The starting design is a 76-residue minibinder that lays two helices against the helices of its target, a terminase sequence from Caulobacteraceae.

Target: MEKAFVAQRVAKKLFVTEAAVDGALAEASELMSEMLRARKDVGVSMVFADDAAAKMVEAIKALSEARTAMVAVHNELNEAKLRLGIRAKMGIEPKPASMADTSETTLRQVR

Starting design: MDDDDDDDDTKEELIKLVEELAKAAAKVADVAADIKDGTTSTSDDDITSVVKKIFEVAALLLSLARAALELLNDDD

Here is the predicted structure of the unmutated complex.
């Protein structure tokens, strides 16, 4: 019970964090496009604005790596949750009794 | 064998992935700091806004890593 509650909190935090990472990637990509366009409009030398663009590329790379790591955690949590869910559903199927007889037939195969 | 090998492997894998997430969070914070330090003008509001958002993401990633570790430590 308490473990399921903590897992639900983790899942909610995962969703919020995923949205935030995707939002930051979108904003950084937009800013990079705006920086390059602004250089053309204002006539700023390529040398002055090049350092800012390079640092933004590094930020996008780090965000992408973080997104990959987060997806890996998400997938592993889903695998654990799915295994628990499968066991719970098998325990929730209480009746029909005739299906229980079918299950006994399966057990007899081992012998 | 139906011993606890599968559960132990799942726990180890999750711990490893959470460690990778924490490392990624630290790197995100580092690159945000580099952008902030490299900014010579505080009038670049768009850059400042993106840097703030990136720092917030780093904090969220660390919070998530911590919550996942609490799930593993809370088990008896």
């Amino acid at each position: 019970m308490e473990k399921a509650f903590v897992a639900q909190r983790v899942a909610k935090k995962l969703f919020v964090t995923e949205a935030a990472v995707d939002g930051a990637l979108a904003e950084a990509s937009e800013l990079m496009s705006e920086m390059l366009r602004a250089r053309k409009d204002v006539g700023v030398s390529m040398v002055f604005a090049d350092d800012a663009a390079a640092k933004m590329v590094e930020a996008i790379k780090a965000l992408s790596e973080a997104r990959t790591a987060m997806v890996a955690v998400h997938n592993e949590l889903n695998e654990a949750k799915l295994r628990l869910g499968i066991r719970a559903k098998m325990g929730i199927e209480p009746k029909p009794a005739s299906m229980a007889d079918t299950s006994e037939t399966t057990l007899r195969q081992v012998r | 064998m139906d011993d606890d090998d599968d559960d132990d492997d799942t726990k180890e894998e999750l711990i490893k992935l959470v460690e990778e997430l924490a490392k990624a969070a630290a790197k995100v914070a580092d690159v945000a700091a580099d952008i902030k330090d490299g900014t010579t003008s505080t009038s670049d509001d768009d850059i400042t806004s993106v840097v703030k958002k990136i720092f917030e993401v780093a904090a969220l990633l660390l919070s998530l890593a911590r919550a996942a570790l609490e799930l593993l430590n809370d088990d008896d």

Binder helix 1 runs along the target from A80 to K55, while helix 2 follows it from L31 back to K3. The contacts are mostly hydrophobic, with charged residues at the edges. All structures and outcomes here are computed rather than measured, so real binding may differ. Residues belong to the binder unless marked as the target's, and the starting design is the first running best.

## Candidate 1

What would you expect L17Y+L21H+V31I to do to the strength of binding, if anything?

Prediction: Probably weaken it greatly. In helix 1, L17 rests on target A72, V73 and E76, L21 on target A69, M70 and V73, and V31 on target E58, A59 and A62. The variant has no reliable placement. Rings with polar groups may fit this largely nonpolar strip poorly, though no edit is tested alone.

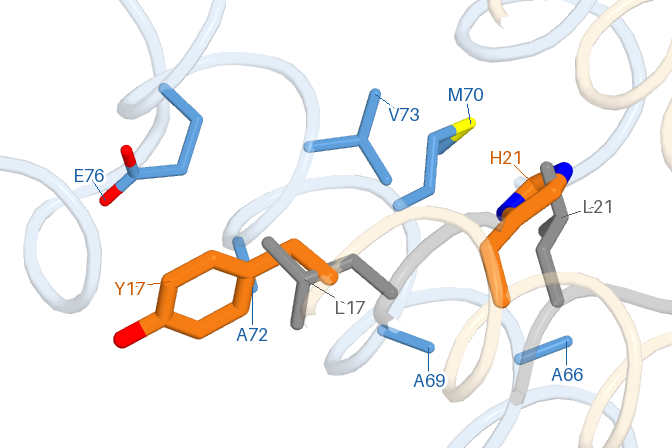
L17Y and L21H near target A69, M70, V73 and E76, with old side chains gray, new ones orange and target residues blue. Only one of the repeated predictions is pictured each time, with dashes for its possible hydrogen bonds; the description keeps to bonds found in a majority of the models.

## Candidate 2

Is K27H+I35Q+L64Y+A67F a stronger binder?

Prediction: No, it is expected to be far weaker. The edits replace K27's salt bridge partner for target E65 with histidine, make I35 polar beside target K55 and M56, and enlarge two helix 2 residues that meet target K13. The model cannot settle on a complex, so lost charge pairing, burial of polar groups and crowding all remain possible causes.

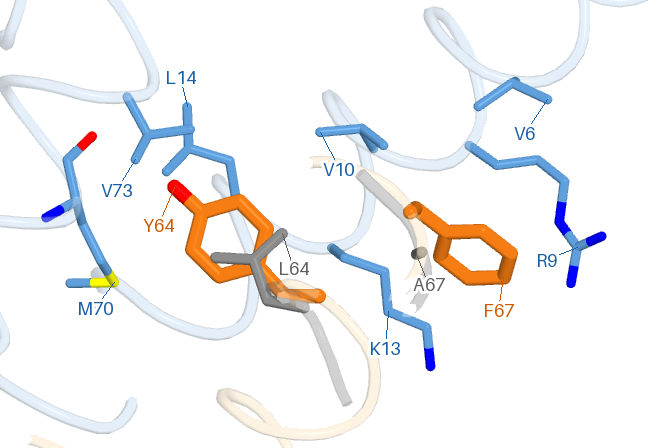
L64Y and A67F near target V10, K13, L14 and M70.

## Candidate 3

Would you expect L14F+A68G to loosen this binder's hold on the target?

Prediction: Yes, it loosens. F14 keeps leucine's contacts with target E76 and L77 and adds target V73, while position 68 only grazes target V10 either way. Elsewhere, E13 loses target E76 and L64 loses target T17. The ring may shift the fit, or the flexible glycine may destabilize helix 2.

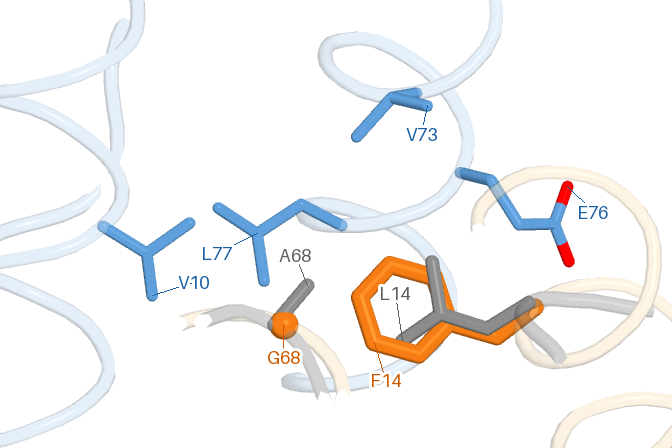
L14F and A68G near target V10, V73, E76 and L77.

## Candidate 4

Rank T10K+V28L+L61W against the running best: which binds the target more strongly?

Prediction: The running best, by a wide margin. T10 originally touches target A80, V28 meets target A62 and L63, and L61 meets target T17 and A66. All three grow, and no dependable binding arrangement emerges. Target alanines let the helices approach closely, perhaps leaving too little room for the extra bulk.

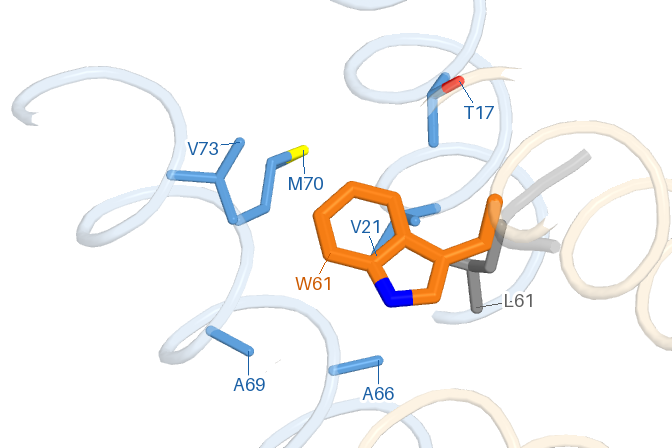
L61W near target T17, V21, A66 and M70.

## Candidate 5

What would you expect A24H+L64F to do to binding, if anything?

Prediction: Probably strengthen it. A24 reaches only target A66, whereas H24 also covers target E65 and A69. In helix 2, F64 keeps target K13 and L14 but trades target T17 and M70 for V10 and V73. V18 and L61 also gain contacts. Both rings plausibly fill available space, with the phenylalanine spanning nonpolar residues on two target helices. The pair shares the credit and joins the running best.

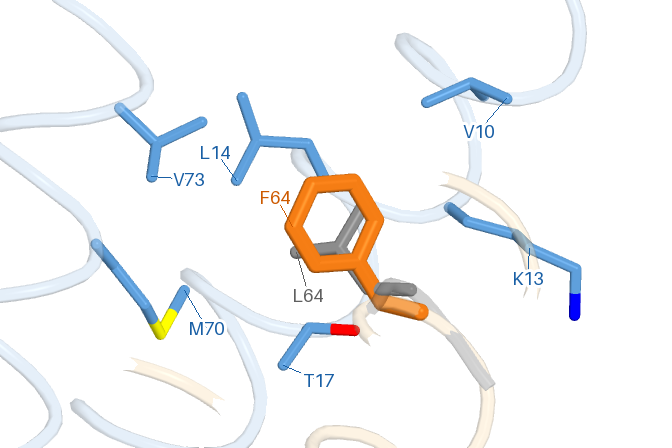
L64F near target V10, K13, L14, T17, M70 and V73.

## Candidate 6

Is D44S+K52R+L60H a stronger binder?

Prediction: Yes, it is modelled as stronger. L60 touches only target T17 in the running best. H60 spreads across target V16, T17 and A20 and adds a hydrogen bond to T17 involving the backbone. Loop position 44 and helix position 52 make no lasting target contact before or after. Histidine's combination of a flat ring and hydrogen bonding is the likeliest explanation, although it is not isolated. All three edits carry forward.

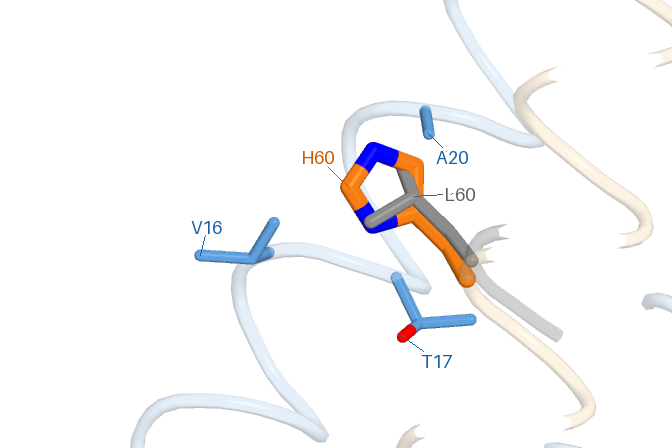
L60H near target V16, T17 and A20.

## Candidate 7

Would you expect K53E+I54E+F64E+L71A to loosen the binder's hold?

Prediction: Yes, drastically. K53 lies against target E27, I54 against target L63, F64 in the patch around target L14 and V73, and L71 on target V6, A7 and V10. The variant cannot be placed with confidence. It probably suffers from putting acids beside an acid and on nonpolar surfaces, while alanine offers less to cover the far end.

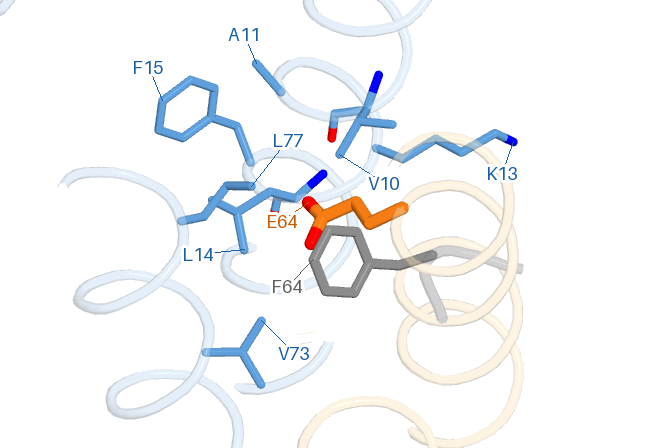
F64E near target V10, L14, V73 and L77, with the variant laid onto the earlier design's pose.

## Candidate 8

Which binds more strongly, L17V+V18I+V57E+D74E or the running best?

Prediction: The running best, by far. The variant sits differently, with I18 meeting target V10 and K13 where V18 met target V73. Position 17 leaves target A72, V73 and E76, position 57 leaves target A20, V21 and L63, and position 74 loses its faint contact with target K3. A charge at nonpolar position 57 may undo the original fit, as may shortening L17.

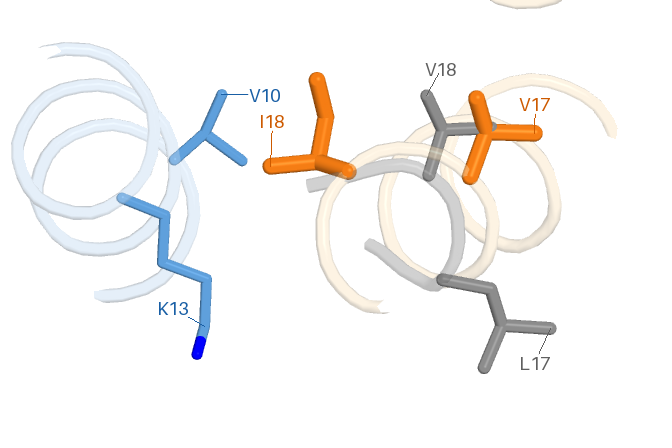
V18I and L17V near target V10 and K13, with the old binder laid onto the new pose.

## Candidate 9

What would you expect E13Q+L61K+D74K+D76N to do to binding, if anything?

Prediction: Probably weaken it severely. In the running best, E13 touches target E76 and L61 sits against target T17 and M70, while the two tail aspartates make little or no contact. The variant's position on the target is unresolved. Burying lysine at 61 is a plausible cause, though the other charge changes may contribute.

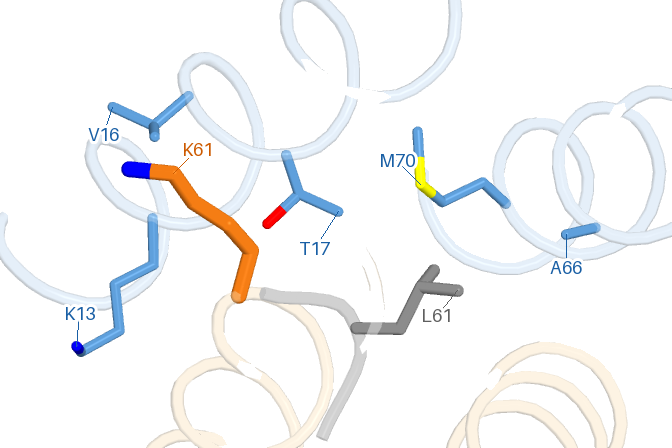
L61K near target T17, A66 and M70, with the variant laid onto the earlier design's pose.

## Candidate 10

Is D6E+D7A a stronger binder?

Prediction: No, it is expected to bind about as well. At the start of helix 1, position 6 brushes target R83 with either acid, and A7 gives up D7's contact with target L84. T10 loses target R83, while K27 gains a salt bridge to target E65. These peripheral contacts seem to matter little, and the running best stays.

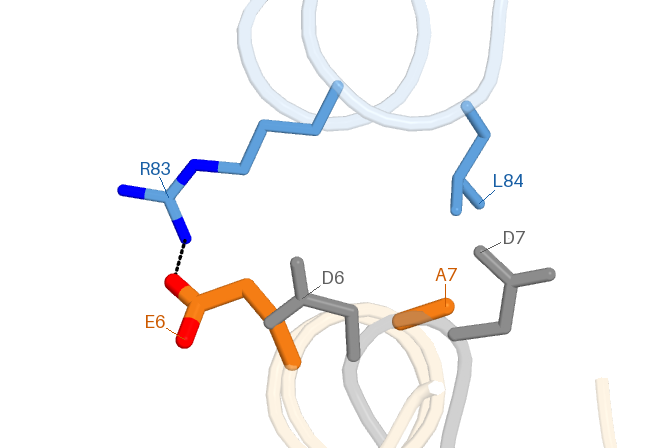
D6E and D7A near target R83 and L84.

## Candidate 11

Would you expect I35K+F64L to loosen the binder's hold?

Prediction: Yes, greatly. I35 lies against target K55 and M56, and F64 covers the patch around target V10, L14 and V73. No trustworthy complex is found after the edits. Because the starting design docks with leucine at 64, suspicion falls more on K35, which could repel target K55 and suit target M56 poorly.

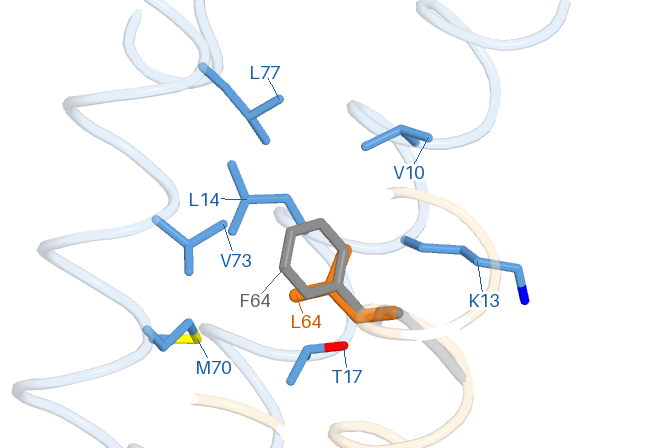
F64L near target V10, K13, L14 and V73.

## Candidate 12

Rank G38Q+A67D+L71Y+D76E against the running best: which binds more strongly?

Prediction: The running best appears stronger. Q38 reaches target D51 where glycine grazed target K55, D67 adds a salt bridge to its contact with target K13, Y71 trades target V10 for K3, and E76 brushes target K3. K27 and D34 also gain salt bridges. However, L21 loses target V73, H24 loses target A69 and T10 loses target R83. The new charge pairs may not repay the looser central fit.

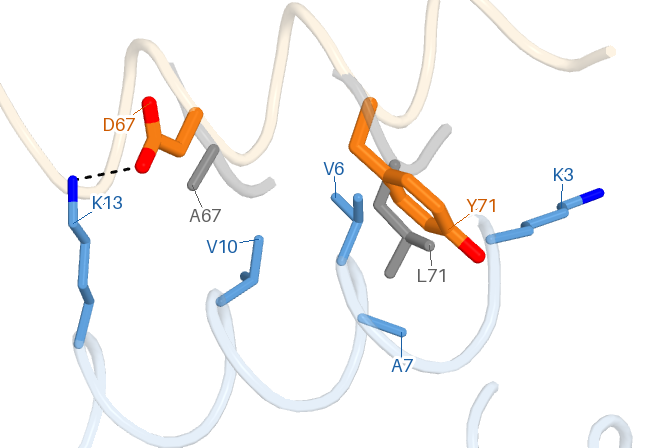
L71Y and A67D near target K3, V6, V10 and K13.

## Candidate 13

What would you expect V28R+V50R to do to binding, if anything?

Prediction: Probably weaken it sharply. V28 nestles against target A62 and L63, and V50 against target E27, A28, L31 and M56. With the arginines, the model finds no convincing fit. Although target acids lie near position 50, these mostly nonpolar sites probably cannot house such long, charged side chains.

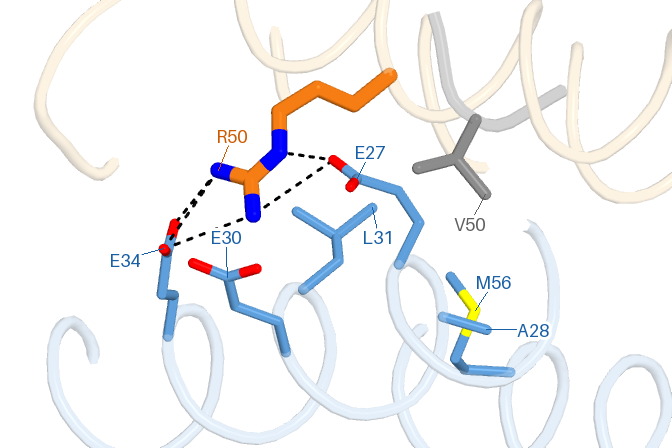
V50R near target E27, A28, L31 and M56.

## Candidate 14

Is V31K+G38A+D46R+L61T a stronger binder?

Prediction: Yes, it is computed to be stronger. D46, at the start of helix 2, sits near the like charge of target E34, whereas R46 forms salt bridges with target E27, E30 and E34. K31 keeps target A59 and exchanges target A62 for E58, and A38 reaches target D51. T61 only skims target T17 and M70, which leucine touched more fully. Turning repulsion into attraction at 46 is the most persuasive explanation, but the edits are tested together. All four enter the running best.

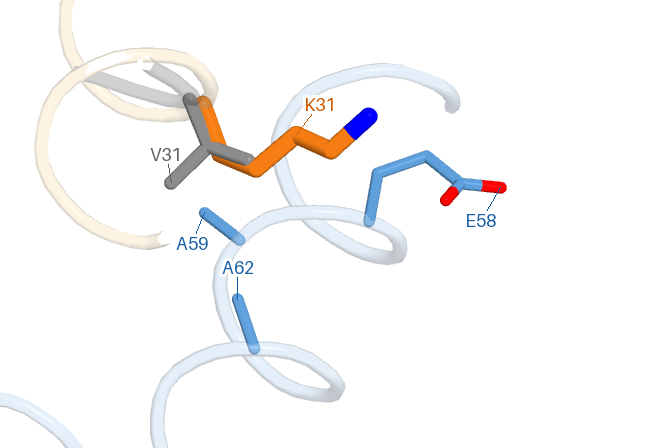
V31K near target E58, A59 and A62.

## Candidate 15

Would you expect T10D+H60D to loosen the binder's hold?

Prediction: Yes, it loosens. D10 exchanges threonine's contact with target A80 for a salt bridge to target R83, but also approaches the like charge of target E76. D60 barely reaches target T17, losing histidine's hydrogen bond and its coverage of target V16 and A20. V57 also leaves target L63. These costs probably outweigh the new bridge.

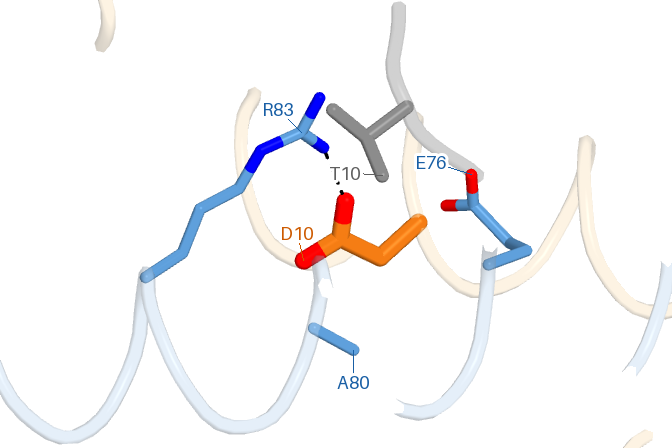
T10D near target E76, A80 and R83.

## Candidate 16

Which binds more strongly, E13K+K53R+F64H+A68L or the running best?

Prediction: The running best, by a large margin. K13 gains a salt bridge to target E76, R53 keeps the bridge to target E27 and adds target A24, and L68 reaches target A7. But H64 retains only target K13 and L14, losing target V10 and V73, while H60 loses target V16 and its hydrogen bond. A smaller, more polar ring at 64 may anchor helix 2 less well.

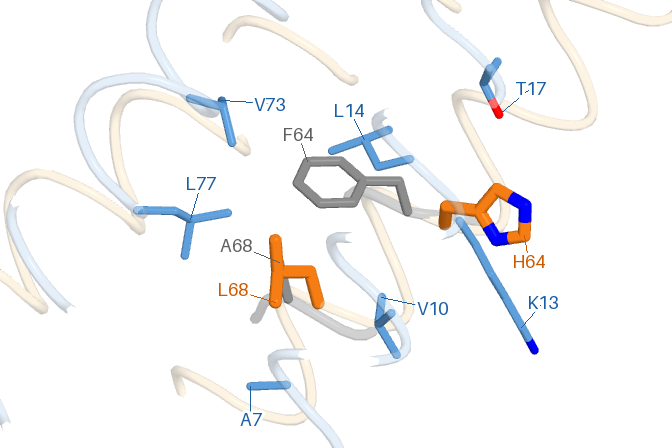
F64H and A68L near target A7, V10, L14 and V73.

## What this target wants

The overall best is candidate 14, which carries A24H+V31K+G38A+D44S+D46R+K52R+L60H+L61T+L64F. It has a confidently modelled interface and is predicted to bind far more strongly than the starting design.

Final design: MDDDDDDDDTKEELIKLVEELAKHAAKVADKAADIKDATTSTSSDRITSVVRKIFEVAAHTLSFARAALELLNDDD

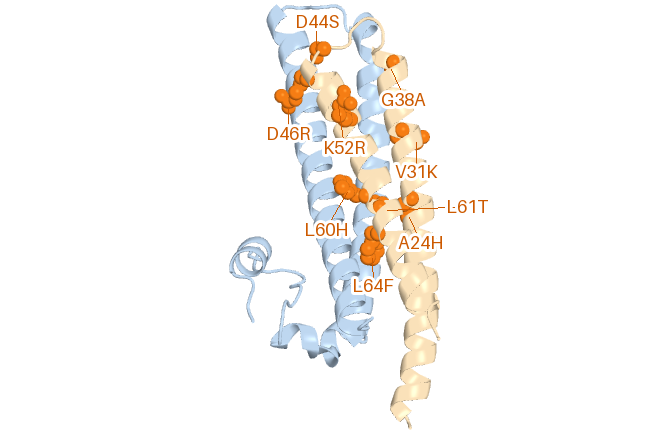
The whole final complex, with the target pale blue, the binder pale orange and side chains that differ from the start as orange spheres.

The predictions favor a close-fitting hydrophobic core: L14, L17, V18, L21, V28 and I35 on helix 1, and I47, V50, I54, V57, F64 and L71 on helix 2. Phenylalanine suits position 64, between target V10, L14 and V73. Histidine appears to suit position 24, over target E65, A66 and A69, and position 60, where it can hydrogen-bond to target T17. Positive side chains fit the acidic rim, especially R46 by target E27, E30 and E34, along with K53 by target E27 and K31 by target E58.

The predictions disfavor charges at core positions 28, 35, 50, 54, 57 and 64, and large or charged residues at 61, where threonine is tolerated. Extra salt bridges do not appear to rescue a design that loses central contacts. Since every candidate combines edits, these preferences for single positions remain inferences.